# Side-chain changes in a minibinder against an AbiEii toxin

The target's only cysteine lies on a helix beside a leucine and a valine, in a nonpolar patch at one end of the binding site. Lysines and an arginine make the other end positively charged. The target is the nucleotidyltransferase AbiEii toxin of a type IV toxin-antitoxin system from Flavobacteriales.

Target sequence: MLSKSIEQLENDYWKDEIEFPSNLVINCHKYRKIPIKDLTIEQLRLLISQKIGIEYLTELAIKKLELNILAEGDLYEGDLLQAVLSLPTEFWNEKQTEFLTLQNLVEKNSELIKTELGEKKFDRINEKIKASAQQSTVVKNK

Starting design, a 63-residue minibinder: MTPLEIITELIKIVGLDIEPEPTLENAFRVVEEFEKQGEGNSDADAFEIFARSERLLFILEMQ

The two are predicted to dock like this:
Amino acid sequence: MLSKSIEQLENDYWKDEIEFPSNLVINCHKYRKIPIKDLTIEQLRLLISQKIGIEYLTELAIKKLELNILAEGDLYEGDLLQAVLSLPTEFWNEKQTEFLTLQNLVEKNSELIKTELGEKKFDRINEKIKASAQQSTVVKNK
Amino acid sequence: MTPLEIITELIKIVGLDIEPEPTLENAFRVVEEFEKQGEGNSDADAFEIFARSERLLFILEMQ
């Protein structure tokens, strides 16, 4: 599995275009061809942010966050963490072990996150975690 | 979030007075306005602006 790319794991080969609208799309096409073990922090951040290959990438991203909760791609310190936290509650409902690991990592590193990113950003991170945890036990309205 | 929801929130955050059409033009306007405001964005969160703008651009370009 680690030696395979997202396009191989999904068995979904996006058409190579001569002309793409932006580098964002070009990079998503390119990064889907890289073996997942070889993806950089930025490549993980981008793919996860666009909900590409997340079934295979989320555990890898969490392992990177275990080494450095503030791992930074090309945008800002902690942008990988934010990409992972952006995943919808429906995804986390099927990945509860990974969600608990992520939640524990944020709790364990709370002082570091506050110091480096500030209280306001830390509060937003906790809000995202709470929203995903509460939604996983959602009372159905219908 | 839908493209309409994303652009609507972005316009509100940066304080633009434009119709919330989910277009590449409006996405660029939001980023330009945020950059013009600089570090004086007391209520704006750079993480949120960049993340939501990137998401909107991806969705619009993949359509």
């Amino acid at each position: 599995m680690l030696s395979k790319s997202i396009e191989q794991l999904e068995n979904d080969y996006w058409k190579d275009e001569i002309e793409f609208p932006s580098n964002l799309v070009i990079n998503c096409h390119k990064y889907r061809k890289i073996p997942i073990k070889d993806l950089t922090i930025e490549q993980l951040r981008l793919l996860i942010s666009q909900k590409i290959g997340i079934e295979y990438l989320t555990e890898l991203a969490i392992k990177k966050l275990e080494l450095n909760i503030l791992a930074e791609g090309d945008l800002y310190e902690g942008d990988l963490l934010q990409a992972v936290l952006s995943l919808p509650t429906e995804f986390w409902n099927e990945k509860q072990t990974e969600f608990l690991t992520l939640q524990n990592l944020v709790e364990k590193n709370s002082e570091l996150i506050k110091t480096e990113l500030g209280e306001k950003k830390f509060d937003r991170i906790n809000e995202k975690i709470k929203a995903s945890a509460q939604q996983s036990t959602v009372v159905k309205n219908k | 979030m839908t493209p309409l929801e994303i652009i609507t929130e972005l316009i509100k955050i940066v304080g633009l007075d434009i119709e919330p059409e989910p277009t590449l033009e409006n996405a660029f306007r939001v980023v330009e306005e945020f950059e013009k405001q600089g570090e004086g964005n007391s209520d704006a969160d750079a993480f949120e602006i960049f993340a939501r703008s990137e998401r909107l651009l991806f969705i619009l370009e993949m359509q």

All structures and binding effects described here were computed, and confirming them would take experiments.

The starting design engaged the target through its third helix, with Phe58 beside target Cys28, Glu54 paired with target Arg45, and Asp45 paired with target Arg124. Target residues are labelled as such throughout, and all others belong to the binder. Each variant was built on and compared with the working design, meaning the best one up to that point.

## 1. Ser42Met, Glu54Gln and Met62Ala

Ser42Met, Glu54Gln and Met62Ala gave a much poorer predicted binder, with no reliable bound structure. In the starting design, Glu54 had formed a salt bridge with target Arg45, Met62 had rested against target Trp14 and Val25, and loop residue Ser42 had only grazed target Lys120. This variant could not separate their contributions.

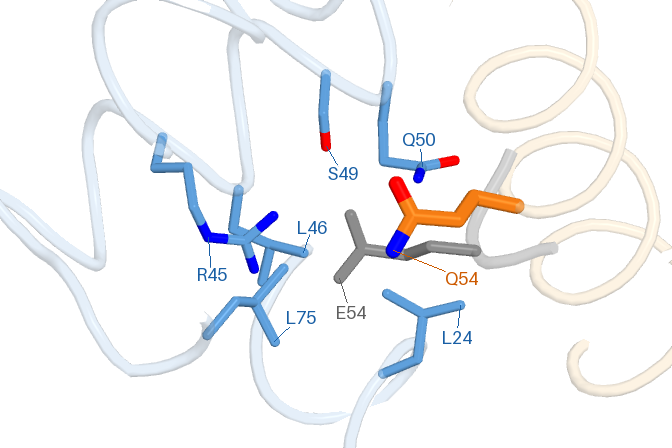
Glu54Gln is shown near target Leu24 and Arg45, with the old side chain in gray, the new one in orange and target residues in blue. Here and below, any dashes link polar atoms that lie close in one sampled model; the description keeps to bonds found in a majority of the models.

## 2. Glu54Gln

Glu54Gln alone had a strongly negative predicted effect, and the binder again could not be placed reliably. Glu54 had lain against target Leu24 while pairing with target Arg45. Glutamine has nearly the same shape but is neutral, so the lost charge was the likely cause.

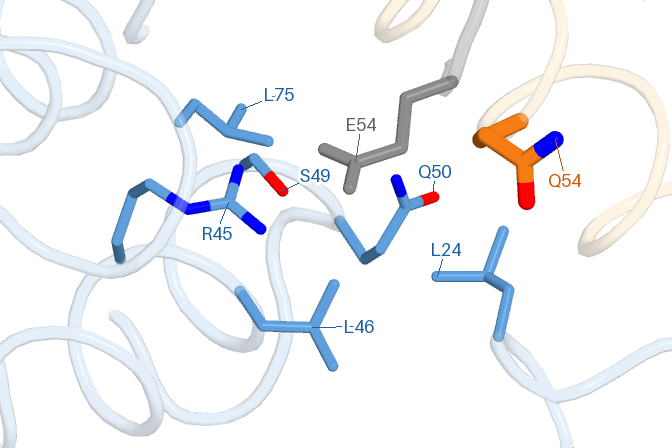
Glu54Gln is shown with target Leu24, Arg45 and Ser49.

## 3. Phe47Gln

Phe47Gln produced a much better predicted binder. In the third helix, Phe47 had contacted target Tyr76, Gln82, Leu117 and Lys121. Glutamine stayed against target Tyr76 and made a hydrogen bond to target Lys121, while Glu54 gained one to target Ser49. An amide probably suited this partly polar spot because, unlike a phenyl ring, it offers an oxygen to the lysine's amino group. This variant became the working design.

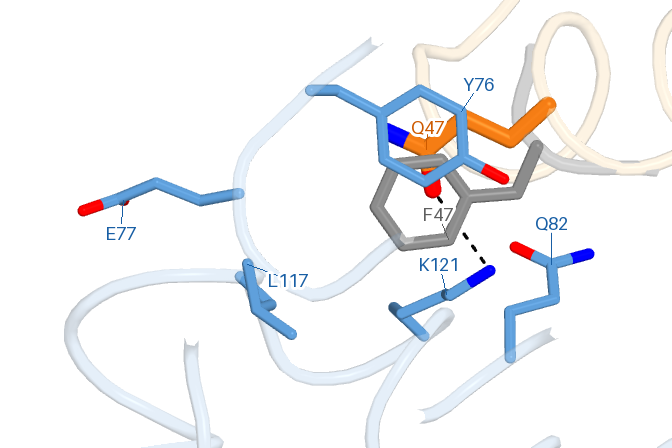
Phe47Gln is shown with target Tyr76, Gln82, Leu117 and Lys121.

## 4. Ser42Asp, Ala44Tyr and Glu48Leu

The predicted effect of Ser42Asp, Ala44Tyr and Glu48Leu was strongly negative, leaving no dependable model of the complex. Early in the third helix, Ala44 had nestled against target Lys120, Lys121 and Arg124, and Glu48 had formed a salt bridge with target Lys128. Crowding by tyrosine and removal of that acid were both plausible causes.

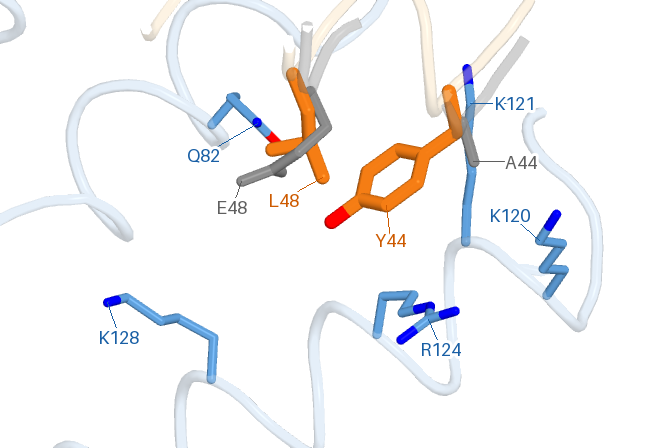
Ala44Tyr and Glu48Leu are shown with target Lys120, Lys121, Arg124 and Lys128.

## 5. Phe50Leu

Phe50Leu made a much poorer predicted binder. Phe50, in the third helix, had leaned on target Leu75, whereas leucine touched both target Leu75 and Tyr76. The contacts therefore did not explain the decline, although a flat ring may fit this surface better than a branched chain.

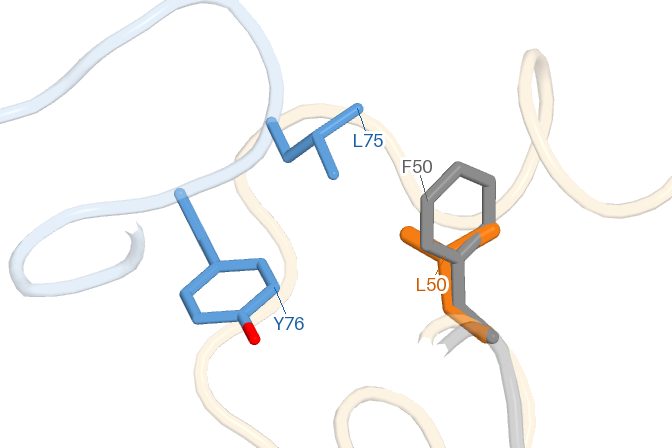
Phe50Leu is shown with target Leu75 and Tyr76.

## 6. Ile13Leu and Phe50His

Together, Ile13Leu and Phe50His had a positive predicted effect. Position 13, in the first helix, had no consistent target contact before or after. Histidine kept a flat ring against target Leu75, while Leu57 lost its packing against target Leu24. These contacts offered no clear reason for the gain, and neither mutation could be credited alone. Both were carried into the working design.

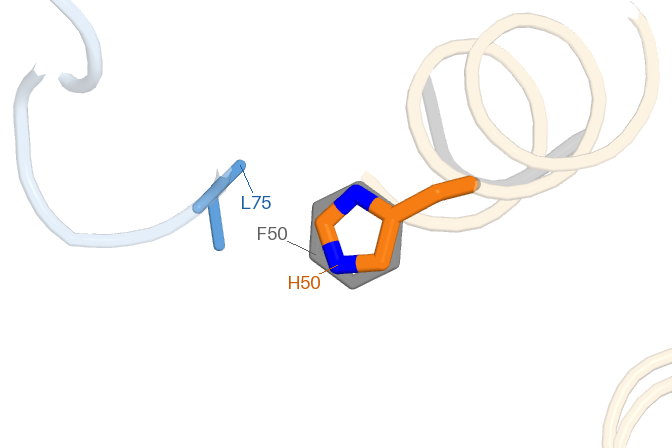
Phe50His is shown beside target Leu75.

## 7. Ala51Asn and Phe58Thr

With Ala51Asn and Phe58Thr, the design was a much poorer predicted binder whose placement was uncertain. Ala51 had only brushed target Gln82, but Phe58 had sat among target Leu24, Cys28, Gln50 and Ile52. A small, polar threonine would probably leave that mostly nonpolar patch uncovered, though asparagine may also have contributed.

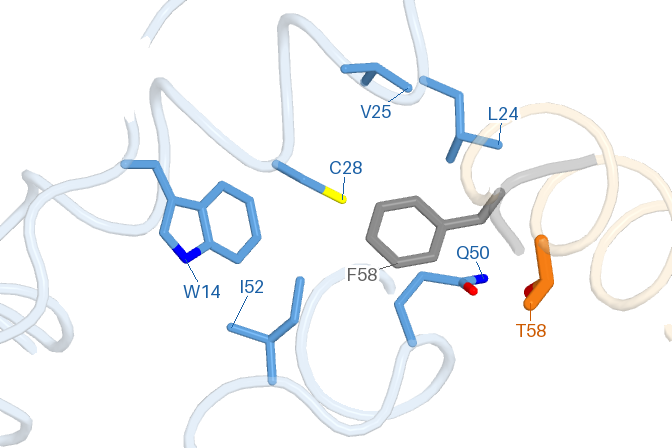
Phe58Thr is overlaid on the earlier complex, with target Leu24, Cys28, Gln50 and Ile52.

## 8. His50Trp

His50Trp had a negative predicted effect. Tryptophan kept the contact with target Leu75, but Glu54, a helical turn away, lost its hydrogen bond to target Ser49. The larger ring may have shifted how the helix lay on the target.

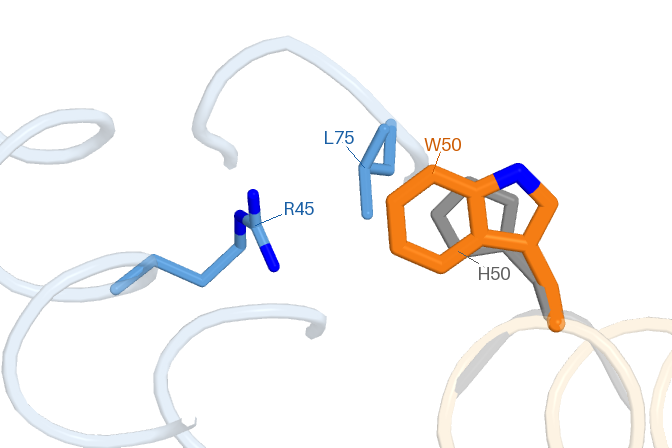
His50Trp is shown with target Arg45 and Leu75.

## 9. Phe58Asp

Phe58Asp yielded a much poorer predicted binder, without a well-defined binding mode. It replaced the ring beside target Leu24, Cys28 and Ile52 with a short, charged group. Lost packing and the cost of stripping water from a carboxylate probably both counted against it.

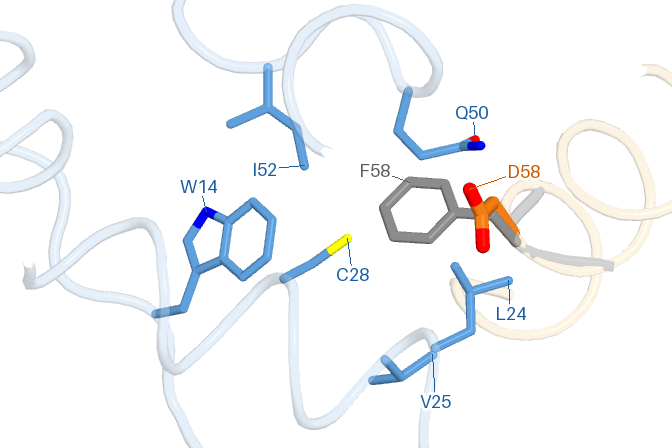
Phe58Asp is overlaid on the earlier complex, with target Leu24, Cys28 and Ile52.

## 10. Glu48Val, Glu54Lys and Leu57Ile

For Glu48Val, Glu54Lys and Leu57Ile, the predicted effect was strongly negative, and no trustworthy complex emerged. In the working design, Glu48 had hydrogen-bonded to target Gln82, Glu54 had engaged target Arg45 and Ser49, and Leu57 had only skimmed target Leu24. Lysine at position 54 would face a like charge, a likely penalty given variant 2, though it was not isolated here.

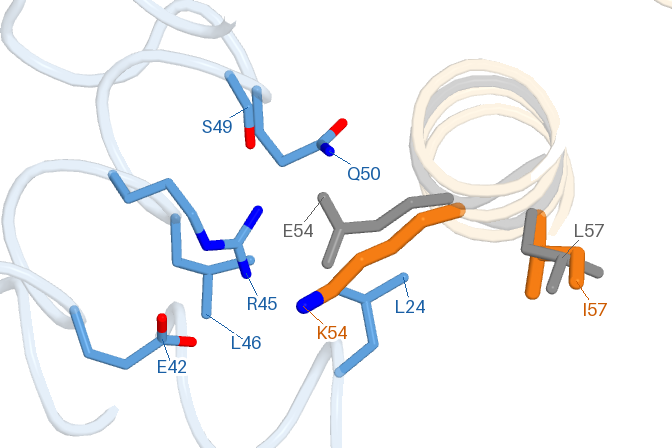
Glu54Lys and Leu57Ile are overlaid on the earlier complex, with target Leu24, Arg45 and Ser49.

## 11. His50Ile and Glu61His

His50Ile with Glu61His gave a much poorer predicted binder that could not be positioned with confidence. Near the end of the third helix, Glu61 had hydrogen-bonded to both the backbone and side chain of target Ser22 and touched target Val25. Histidine probably could not reproduce those bonds, and isoleucine also removed the ring beside target Leu75.

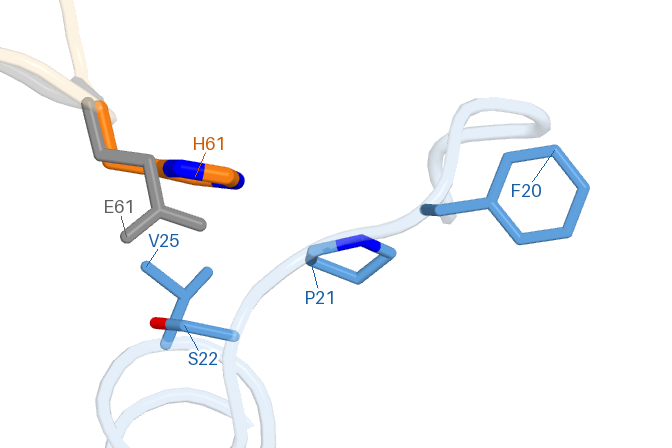
Glu61His is shown with target Pro21, Ser22 and Val25.

## 12. Phe58Leu

The predicted effect of Phe58Leu was strongly negative, with the bound arrangement left unresolved. Leucine preserved nonpolar character, so hydrophobicity alone appeared insufficient. Spanning target Leu24, Cys28, Gln50 and Ile52 probably required the reach and broad face of the phenyl ring.

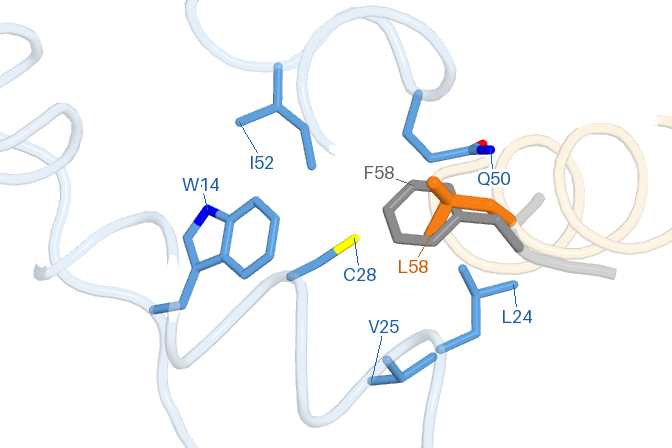
Phe58Leu is overlaid on the earlier complex, with target Leu24, Cys28, Gln50 and Ile52.

## 13. Ala44Glu

Ala44Glu resulted in a poorer predicted binder. Alanine had fitted against target Lys120 and Lys121, with its backbone hydrogen-bonded to target Arg124. Glutamate formed a salt bridge with that arginine, but Asp45 lost its bridges to target Lys120 and Arg124, and Glu48 lost its bond to target Gln82. The added acid seemed to displace existing interactions, despite matching the target's local charge well.

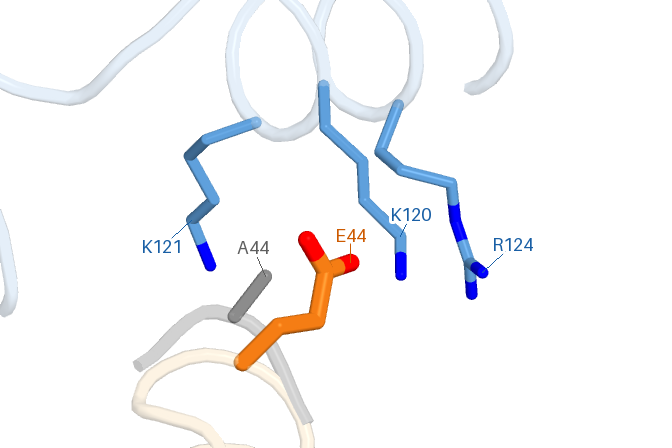
Ala44Glu is shown with target Lys120, Lys121 and Arg124.

## 14. Ser42Asp, Ala44Trp and Phe58Gln

Combining Ser42Asp, Ala44Trp and Phe58Gln had a strongly negative predicted effect and gave no reliable structure of the pair. Tryptophan added bulk where alanine had sat close to target Lys120 and Lys121, while glutamine removed the ring beside target Cys28. Either end of the interface could have suffered.

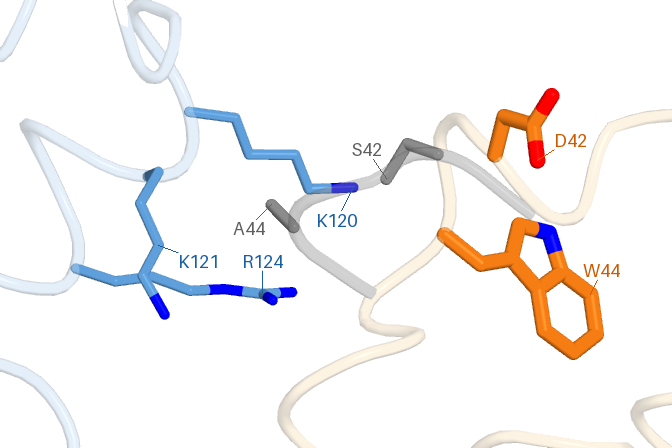
Ala44Trp and Ser42Asp are overlaid on the earlier complex, with target Lys120, Lys121 and Arg124.

## 15. Asp45Thr and Gln47Arg

The variant carrying Asp45Thr and Gln47Arg was a much poorer predicted binder, with no settled position on the target. Asp45 had paired with target Lys120 and Arg124, and Gln47 had hydrogen-bonded to target Lys121. Removing an acid while adding a positive charge probably spoiled the match to this basic surface.

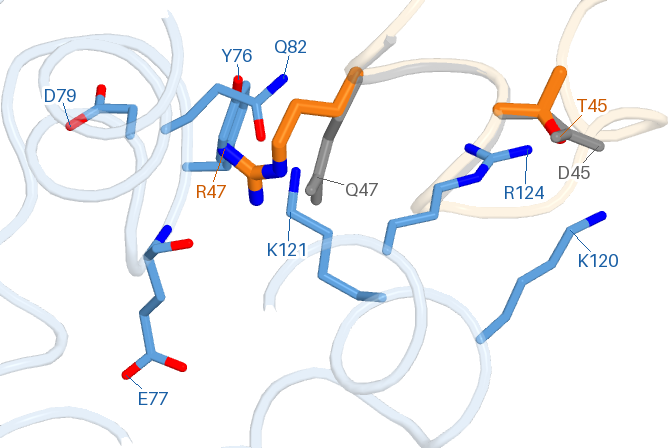
Gln47Arg and Asp45Thr are overlaid on the earlier complex, with target Tyr76, Lys120, Lys121 and Arg124.

## 16. Gln37Glu, Ser42Asp and His50Phe

Gln37Glu, Ser42Asp and His50Phe had a negative predicted effect. Neither new acid made a lasting target contact, and phenylalanine met target Leu75 as histidine had. Gly40 gained a backbone hydrogen bond with target Leu75, Asp43 a salt bridge with target Lys120, and Glu48 a contact with target Arg124. However, the hydrogen bonds from Ala44 to target Arg124 and from Glu54 to target Ser49 disappeared, and these losses may have outweighed the gains.

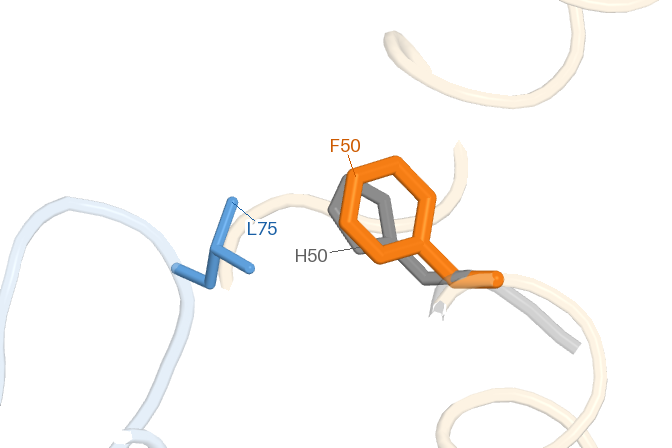
His50Phe is shown beside target Leu75.

## 17. Glu21Asp, Val30Ile and Arg55Lys

Glu21Asp, Val30Ile and Arg55Lys made a much poorer predicted binder, and its interface could not be modelled reliably. Of the replaced residues, only Arg55 had consistently touched the target, hydrogen-bonding to the backbone and side chain of target Gln50 despite the nearby positive charge of target Lys51. Lysine may have failed to mimic arginine's forked hydrogen-bond donor, although effects of the other mutations on the fold were not excluded.

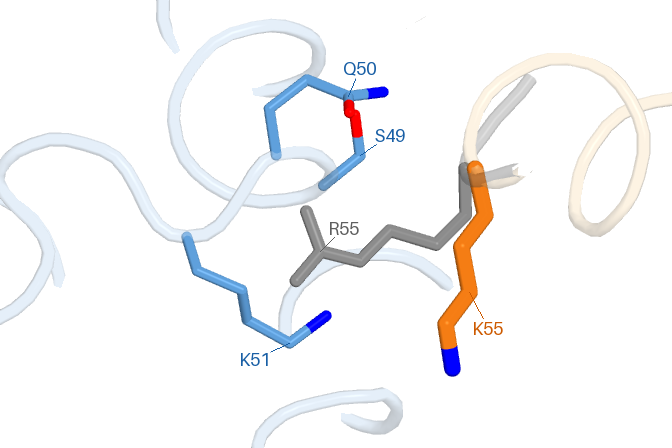
Arg55Lys is shown with target Ser49, Gln50 and Lys51.

## 18. Arg55Lys and Glu61Thr

The predicted effect of Arg55Lys with Glu61Thr was strongly negative, and the binding geometry was uncertain. Threonine is neutral and probably too short to replace glutamate's bonds to target Ser22. Because the partner of target Gln50 changed too, the decline could not be assigned to either position.

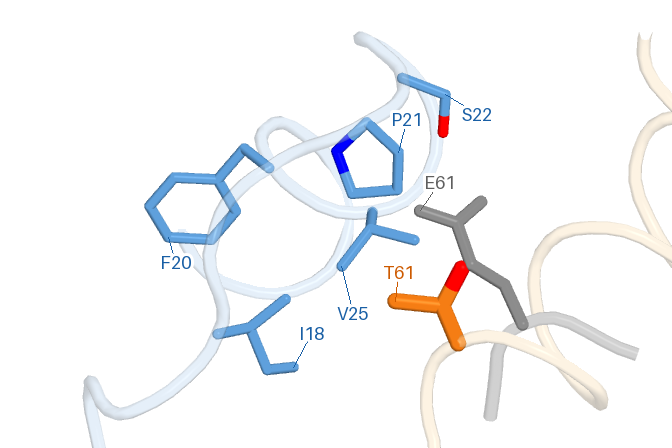
Glu61Thr is shown with target Pro21, Ser22 and Val25.

## 19. Leu10Gly, Glu39Ile and His50Phe

Leu10Gly, Glu39Ile and His50Phe produced a much better predicted binder. Loop residue Glu39 had made no regular target contact, whereas isoleucine settled against target Tyr76. Position 10, in the first helix, stayed out of the interface, and Phe50 kept the contact with target Leu75. Asn41 gained packing and a hydrogen bond to target Glu77, the latter through the target's backbone, and Phe28 reached target Ser22. Ala44 lost its bond to target Arg124.

A nonpolar side chain against the tyrosine may have drawn the loop onto the target, but no variant isolated that mutation. All three were kept in the working design.

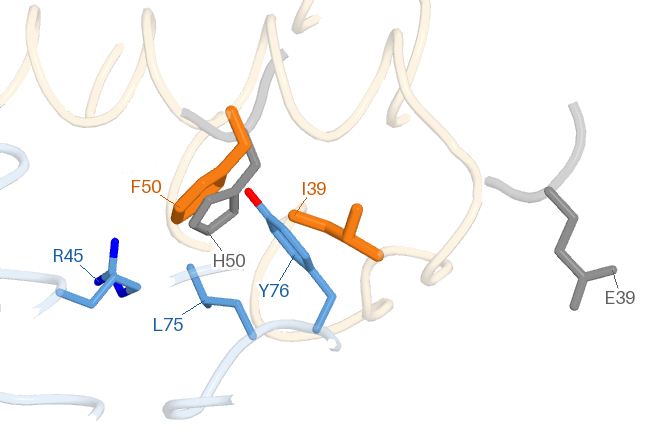
His50Phe and Glu39Ile are shown with target Arg45, Leu75 and Tyr76.

## The final design and what the predictions favored

Variant 19 ranked highest overall and was a much better predicted binder than the starting design. It carried Leu10Gly, Ile13Leu, Glu39Ile and Phe47Gln, with position 50 back at phenylalanine, and its interface was modelled with confidence.

Final sequence: MTPLEIITEGIKLVGLDIEPEPTLENAFRVVEEFEKQGIGNSDADAQEIFARSERLLFILEMQ

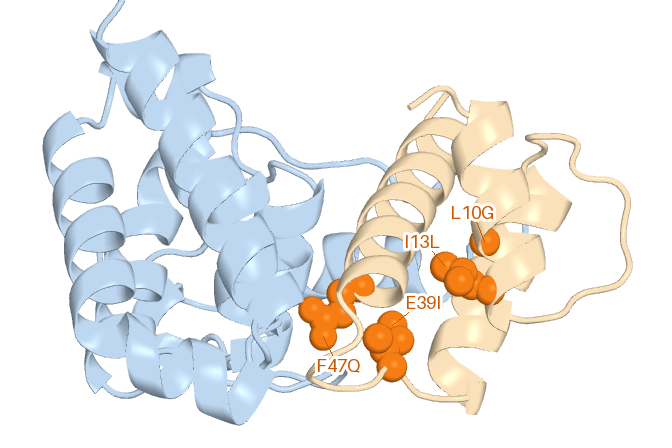
The final complex is shown with the target in pale blue, the binder in pale orange and side chains that differ from the start as orange spheres.

The predictions favored a helix matched to each part of the site. Single mutations gave the clearest support to phenylalanine at position 58 on the patch around target Cys28, glutamate at 54 opposite target Arg45, and glutamine over phenylalanine at 47 beside target Lys121. Against target Leu75, position 50 appeared to prefer a modest ring, either phenylalanine or histidine, to leucine or tryptophan.

Combined mutations gave less direct support to Arg55 at target Gln50, Glu61 at target Ser22, Ile39 on target Tyr76, and the acids Asp45 and Glu48 along the target's basic helix, with a small alanine at 44. The predictions argued against smaller or polar replacements at 58, neutral or positive side chains at 54, and bulky or acidic ones at 44, where even a new salt bridge came at the expense of neighboring interactions.